Q: What chemical problem does this site pose for a binder?

A: The target, a SWIM-type domain-containing protein from Gammaproteobacteria, presents helices and a loop where small and hydrophobic side chains lie among charged ones. A binder must cover the greasy parts without stranding the charges. The structures and binding effects described here, however plausible, are computed rather than measured.

Q: Take these sequences, numbered sequentially along each chain.

Target: MDNDAFRSTYRAVNERFCPYEKSILTNSCGCALARKFCIAEREGVQCSDEAAQTTCLHLLDLLRQQARFALKSTDTQSALPHAKAMRVQVGGLRGIRAALAPEQPVPSHVDDIRATILAAIEAFGSLEQLPFQLVMQQIAAYQGRKRIRRGGK

Starting nanobody: QVQLVESGGGSVQAGGSLRLSCAASGKTSSIRYIGWFRQAPGKEREGVAALSTVLGDTYYADSVKGRFTVSLDNAKNTVYLQMNSLKPEDTALYYCAAALRYRRFILTEEQYDYWGQGTQVTVSA

Predicted starting complex, target first:
């Protein structure tokens, strides 16, 4: 296995990384623009559209800023731990779905990130105009890797 | 653009069930919601139920929650309204409608761009 070939291939396919890569790889959400790949036991997700990637990055930046205030995290210096990053990513998408359909059960799996973000922009006018109080409630309530106990509350 | 055809209306006694169909044709990929509305004689048309055709979310008026269910058959571009436990108050001309944009308050007729001709539902006591 050629290390230079591996690095070159990884950089080529990871040039336009999916900001939701971890959430997609853990099957917590999906996206119509996601392209999964695997190189030497290493999984990755590429976004097939540059404008869509930029929009996802912008949304996550907004959610992280809002989550920092709402969650009162004291662990501001650590890299976004996997559990905390998943909370913002998946909880944020669940919050957007809750805002779009307030009387519906919030889906545990958001099947299409792209469609969800487009719907939010159309319904609210912009990502900045999301009802962040509602979205933060879903981020705070998110239990990502929790083992599902039958009958659990 | 988009054409909508309702079917499945008819007469039934109170407590009965009916299933309405809304078949969509034309530029169906542009549709964001299919909604069901109804108009009783002498009354304003009111929203009954709706479905996001892409996201799968459903919406119900309070008067029909727990009794009516919307569903989608993607292969046939058809949305169904299953109406159970029907009451005489449900008697109306039922319309389906299509919205081309995501909006809040989707049970409001102003959000809908295309309309079907309607199908009559009559519920006798």
């Amino acid at each position: 296995m050629d290390n230079d070939a591996f690095r070159s291939t990884y950089r080529a396919v990871n040039e336009r990384f999916c900001p939701y890569e971890k959430s997609i790889l853990t099957n917590s959400c999906g996206c119509a623009l996601a392209r999964k790949f695997c190189i030497a036991e290493r999984e990755g997700v590429q976004c097939s559209d540059e404008a869509a990637q930029t929009t996802c990055l912008h949304l996550l930046d907004l959610l992280r800023q809002q989550a920092r205030f709402a969650l009162k995290s004291t662990d501001t210096q650590s890299a976004l731990p996997h559990a905390k990053a998943m909370r913002v990513q998946v909880g944020g998408l669940r919050g957007i779905r809750a805002a779009l359909a307030p009387e519906q059960p919030v889906p545990s799996h958001v099947d299409d990130i792209r469609a969800t973000i487009l719907a939010a922009i159309e319904a609210f006018g912009s990502l900045e105009q999301l009802p962040f109080q509602l979205v933060m409630q879903q981020i705070a309530a998110y239990q990502g890797r929790k083992r599902i106990r039958r009958g659990g509350k | 653009q988009v054409q909508l055809v309702e079917s499945g209306g008819g007469s039934v006694q109170a407590g009965g069930s009916l299933r309405l169909s809304c078949a969509a044709s034309g530029k169906t990929s542009s549709i964001r919601y299919i909604g069901w509305f109804r108009q009783a004689p002498g009354k304003e048309r009111e929203g009954v139920a709706a479905l996001s055709t892409v996201l799968g979310d459903t919406y119900y008026a309070d008067s029909v929650k727990g009794r009516f269910t919307v569903s989608l058959d993607n292969a046939k571009n058809t949305v169904y309204l299953q109406m159970n436990s029907l009451k005489p108050e449900d008697t109306a001309l039922y319309y389906c409608a299509a919205a081309l944009r995501y909006r809040r308050f989707i049970l409001t007729e102003e959000q809908y761009d295309y309309w079907g001709q309607g199908t009559q539902v009559t519920v006798s006591a």

Every change is to the nanobody and is compared with the running best, initially this design. Up, down, or flat: predicted binding after Ala99→Pro/Arg104→Ile?

A: Down, with no reliable pose. In CDR3, Ala99 makes no lasting contact, while Arg104 rests against target Phe124. Neither change can be blamed individually.

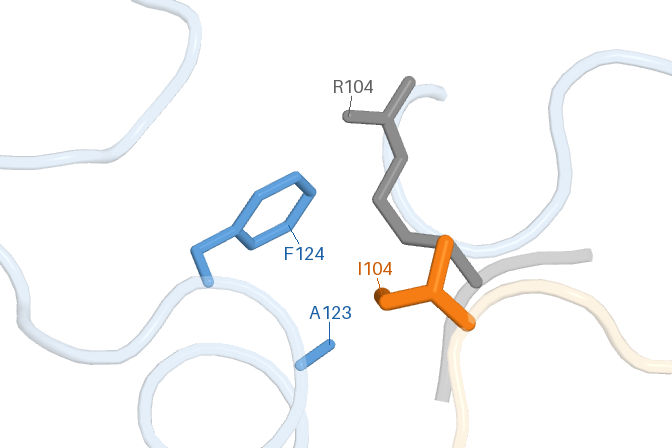
Arg104→Ile on the earlier pose near target Ala123 and Phe124, with the old side chain gray, the new orange and the target blue. These views use one predicted model apiece and draw its polar contacts as dashes; the discussion ignores those that don't recur across predictions.

Q: After Gly56→Ser/Tyr59→Leu, is the nanobody predicted to bind more or less avidly?

A: Less avidly, with no dependable placement. In CDR2, Gly56 grazes target Gln104, while Tyr59 hydrogen-bonds to the backbone of target Leu100 and lies against Ala101. Leucine lacks tyrosine's hydroxyl, a possible cause, though serine may contribute.

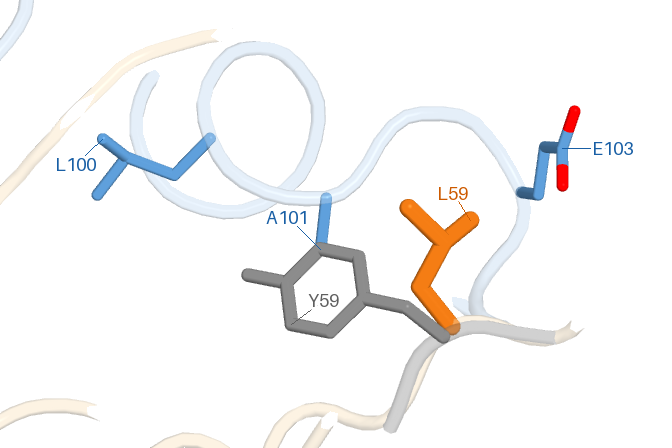
Tyr59→Leu on the earlier pose near target Leu100, Ala101 and Glu103.

Q: Suppose someone swaps in Leu55→Phe/Asp57→Gln. Is that an upgrade?

A: No, a predicted downgrade, and the pose becomes uncertain. CDR2's Leu55 nestles against target Arg97 and Ala115, and Asp57 forms a salt bridge with that arginine. Lost charge or added bulk could be responsible.

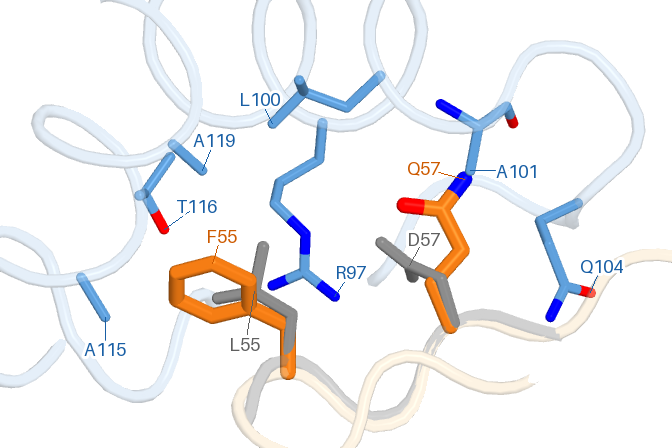
Leu55→Phe/Asp57→Gln on the earlier pose near target Arg97, Ala101 and Ala115.

Q: Does Leu55→Lys/Gly56→Ser help or hurt?

A: It is predicted to hurt, leaving no convincing pose. Lysine would put a positive charge beside target Arg97, where leucine offers hydrocarbon. However, both losing variants containing Ser56 could also reflect a need for glycine's flexibility.

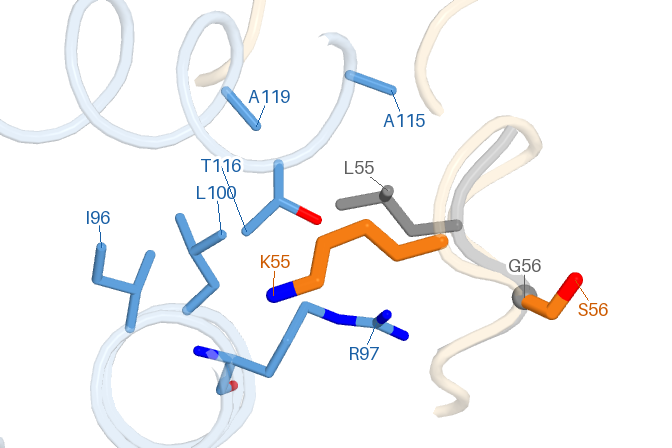
Leu55→Lys/Gly56→Ser on the earlier pose near target Arg97 and Ala115.

Q: Is Tyr102→Asn harmful or helpful?

A: Harmful, the prediction says, with no settled pose. This CDR3 tyrosine covers target Ala119 and Glu122, with a backbone hydrogen bond to the latter. Small, polar asparagine probably cannot replace the ring's broad surface.

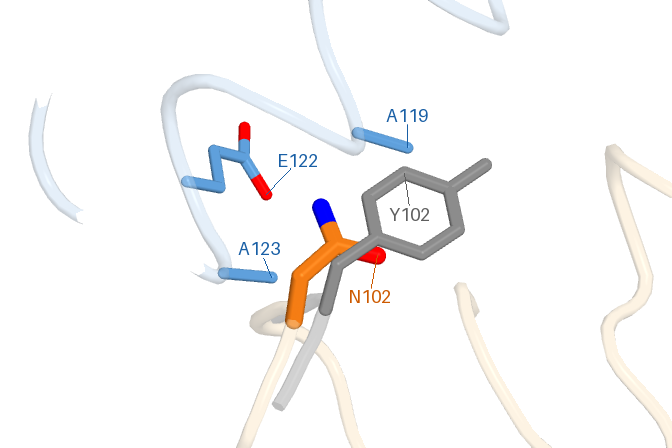
Tyr102→Asn on the earlier pose near target Ala119, Glu122 and Ala123.

Q: Up, down, or flat: predicted binding after Leu100→Thr/Arg104→Ile?

A: Up, making this the running best. Nanobody position 100, in CDR3, has no stable contact either way. Ile104 keeps arginine's contact with target Phe124 and adds Ala123. A hydrophobic side chain plausibly suits that patch, but the changes share the credit.

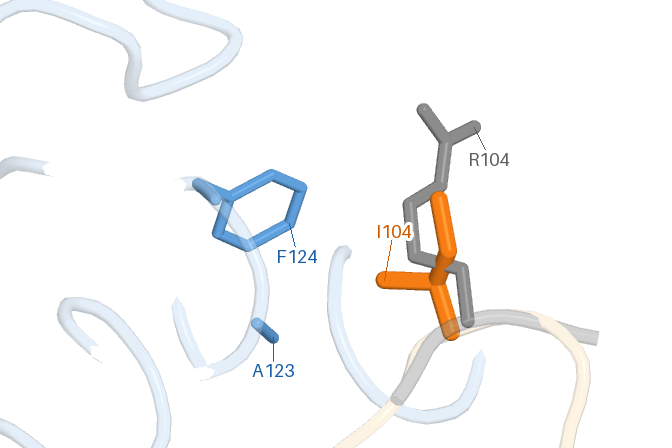
Arg104→Ile beside target Ala123 and Phe124.

Q: After Ile106→Ser, is binding expected to be more or less avid?

A: More avid, so the change stays. Neither residue holds a target contact from this CDR3 position, suggesting an indirect effect. Nanobody Tyr59, Arg101 and Ile104 gain packing against target Gln104, Glu122 and Pro102, respectively. Meanwhile, Tyr59's bond to target Leu100, Asp57's contact with target Ala101, and framework Lys65's salt bridge to target Glu103 disappear.

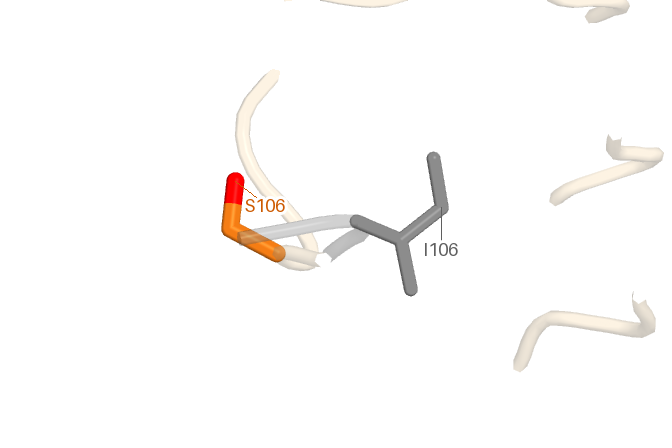
Ile106→Ser, with the old binder laid onto the new pose and no target residue close enough to draw.

Q: Would Asp57→Met/Ile104→Tyr be an upgrade?

A: No, a large predicted downgrade, without a credible pose. Methionine cannot keep the salt bridge to target Arg97, and tyrosine may crowd target Pro102 and Phe124, where isoleucine fits. Either could account for it.

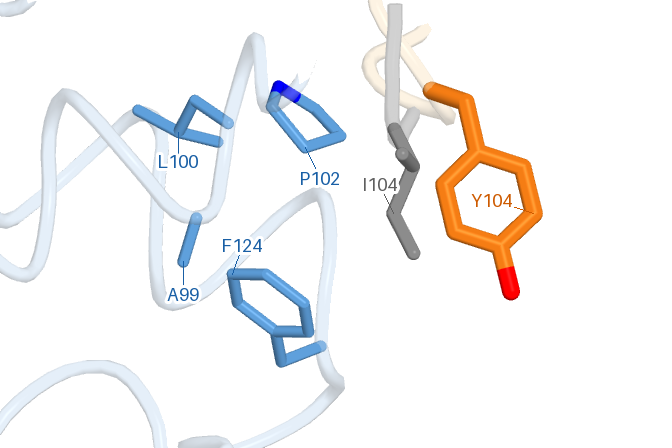
Ile104→Tyr on the earlier pose near target Leu100, Pro102 and Phe124.

Q: Does Ala99→Pro alone help or hurt?

A: It helps greatly in the prediction and joins the running best. Like alanine, proline makes no lasting target contact, but its ring restricts the backbone and may brace CDR3. Nanobody Tyr102 gains backbone hydrogen bonds with target Glu122 and Ala123, while Leu55 loses its backbone bond to target Arg97 and Arg101 stops packing against target Glu122. Pro99 and Ile104 fare poorly together in the starting design, so their surroundings seem to matter.

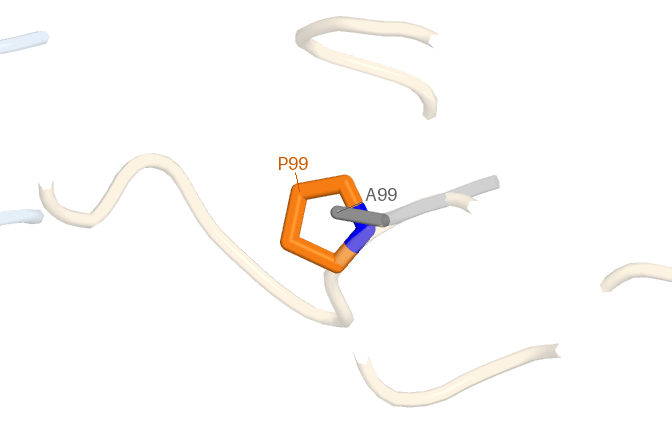
Ala99→Pro, with no target residue close enough to draw.

Q: Is Tyr59→Lys harmful or helpful?

A: Very harmful, as modelled, and no clear pose emerges. Tyr59 now hydrogen-bonds to target Glu103 and lies across Glu103 and Gln104. Although lysine complements glutamate's charge, it probably cannot replace the flat ring, which the leucine variant also lacks.

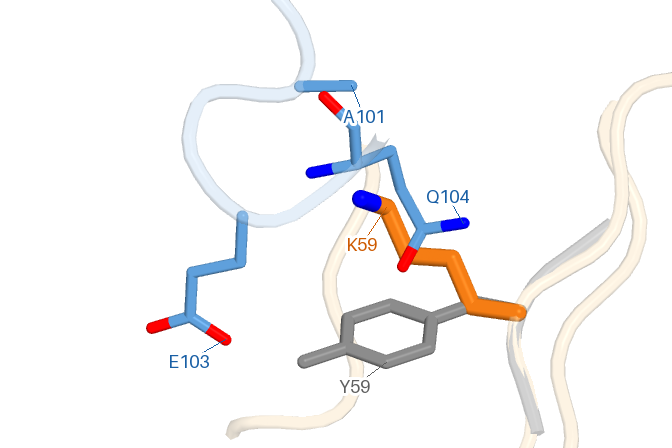
Tyr59→Lys on the earlier pose near target Ala101, Glu103 and Gln104.

Q: Up, down, or flat: predicted binding after Val54→Ile/Thr100→Ser?

A: Flat, so neither is kept. In CDR2, Val54 skims target Ala115, and the longer isoleucine also brushes Ala119. Nanobody position 100 still has no stable contact. Such glancing additions seem to buy little.

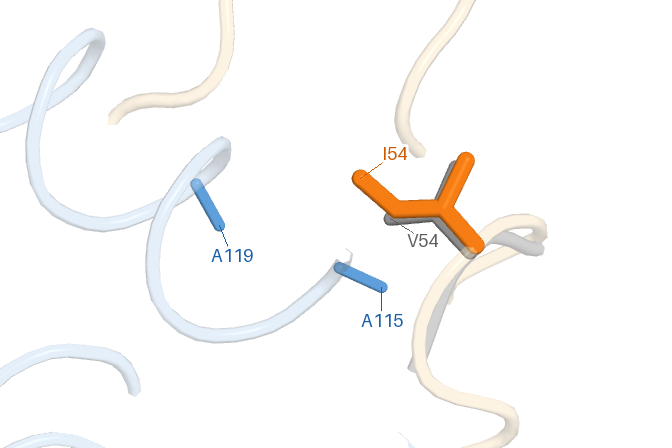
Val54→Ile beside target Ala115 and Ala119.

Q: After Thr58→Ser, is binding predicted to be more or less avid?

A: Apparently neither, and threonine stays. Its backbone hydrogen bond from CDR2 to target Gln104 gives way to a faint touch, suggesting that this bond is dispensable.

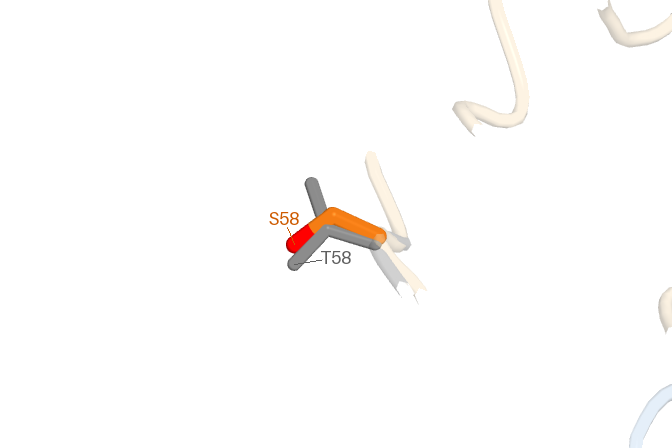
Thr58→Ser, with no target residue close enough to draw.

Q: Suppose someone swaps in Tyr102→Val. An upgrade?

A: No, a steep predicted downgrade, with no trustworthy pose. The tyrosine now spans target Leu100, Ala119 and Glu122, with backbone bonds to Glu122 and Ala123. Valine is hydrophobic but short, so together with asparagine it suggests that size and shape matter here.

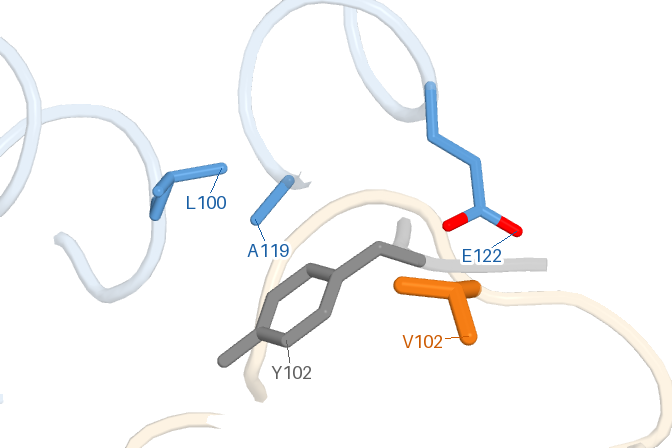
Tyr102→Val near target Leu100, Ala119 and Glu122.

Q: Does Phe105→Met help or hurt?

A: It hurts predicted binding. Both residues at this CDR3 position pair backbones with target Leu100 and lean on Ala101. Elsewhere, Tyr59 loses its bond to target Glu103, while Leu55 and Asp57 regain contacts with target Arg97 and Ala101, respectively. That exchange does not clearly explain the decline.

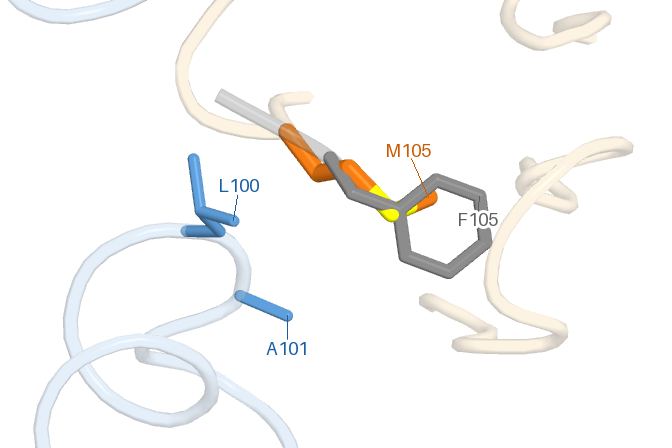
Phe105→Met beside target Leu100 and Ala101.

Q: Is Arg32→Lys/Tyr102→Phe harmful or helpful?

A: Harmful, by prediction. Yet lysine keeps CDR1's salt bridge to target Glu122, and phenylalanine keeps tyrosine's packing and backbone bonds. The contacts reveal neither the cause nor which change is responsible.

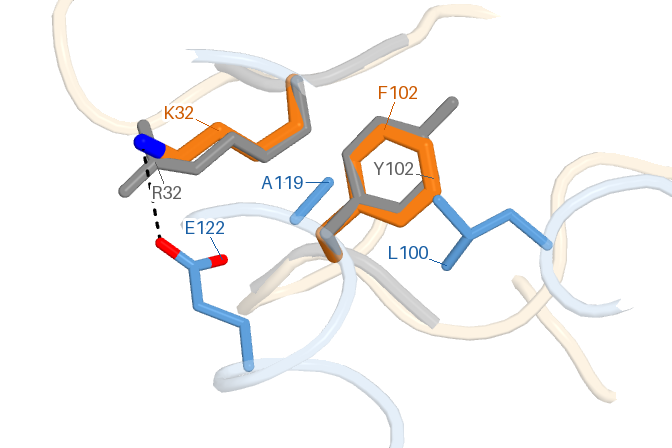
Arg32→Lys/Tyr102→Phe near target Leu100, Ala119 and Glu122.

Q: Up, down, or flat: predicted binding after Arg101→Lys?

A: Flat, so arginine stays. Both hydrogen-bond from CDR3 to the backbone of target Glu122, and either long, positive donor appears adequate.

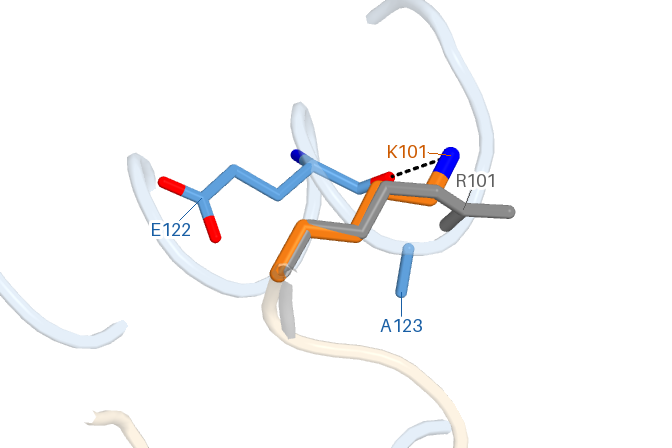
Arg101→Lys beside target Glu122 and Ala123.

Q: Which design comes out best overall?

A: The one carrying Ala99→Pro/Leu100→Thr/Arg104→Ile/Ile106→Ser, all in CDR3. It is predicted to bind far better than the start, with a confidently modelled interface.

Final nanobody: QVQLVESGGGSVQAGGSLRLSCAASGKTSSIRYIGWFRQAPGKEREGVAALSTVLGDTYYADSVKGRFTVSLDNAKNTVYLQMNSLKPEDTALYYCAAPTRYRIFSLTEEQYDYWGQGTQVTVSA

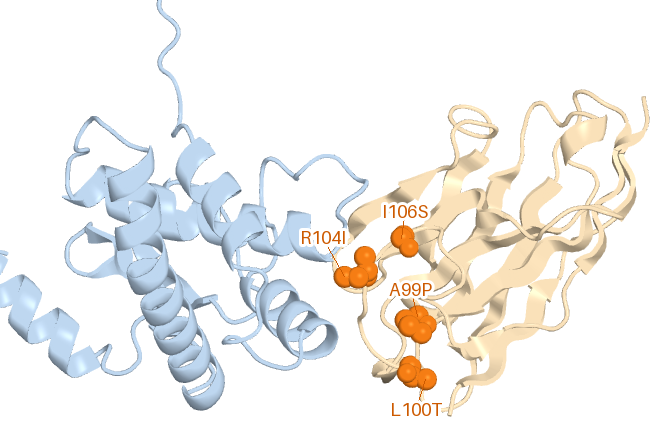
The final complex, with the target pale blue, the binder pale orange and side chains that differ from the start as orange spheres.

Q: What does this target want from a binder?

A: The predictions most clearly favor large aromatic residues at nanobody positions 102 and 59: one tyrosine across target Leu100, Ala119 and Glu122, another across Glu103 and Gln104. Phe105 is preferred to methionine beside target Ala101, while Pro99 and Ser106 seem to help by shaping CDR3.

With less certainty, because their changes come in pairs, the predictions favor hydrophobic Ile104 against target Leu100, Pro102 and Phe124, Leu55 against Arg97 and Ala115, negative Asp57 opposite Arg97, and Arg32 opposite Glu122. Nanobody positions 54, 58, 100 and 101 tolerate the conservative changes tried. Avoid shrinking Tyr102 or trading Tyr59's ring for a charge, and be wary of neutralizing Asp57 or adding bulk or charge at 55.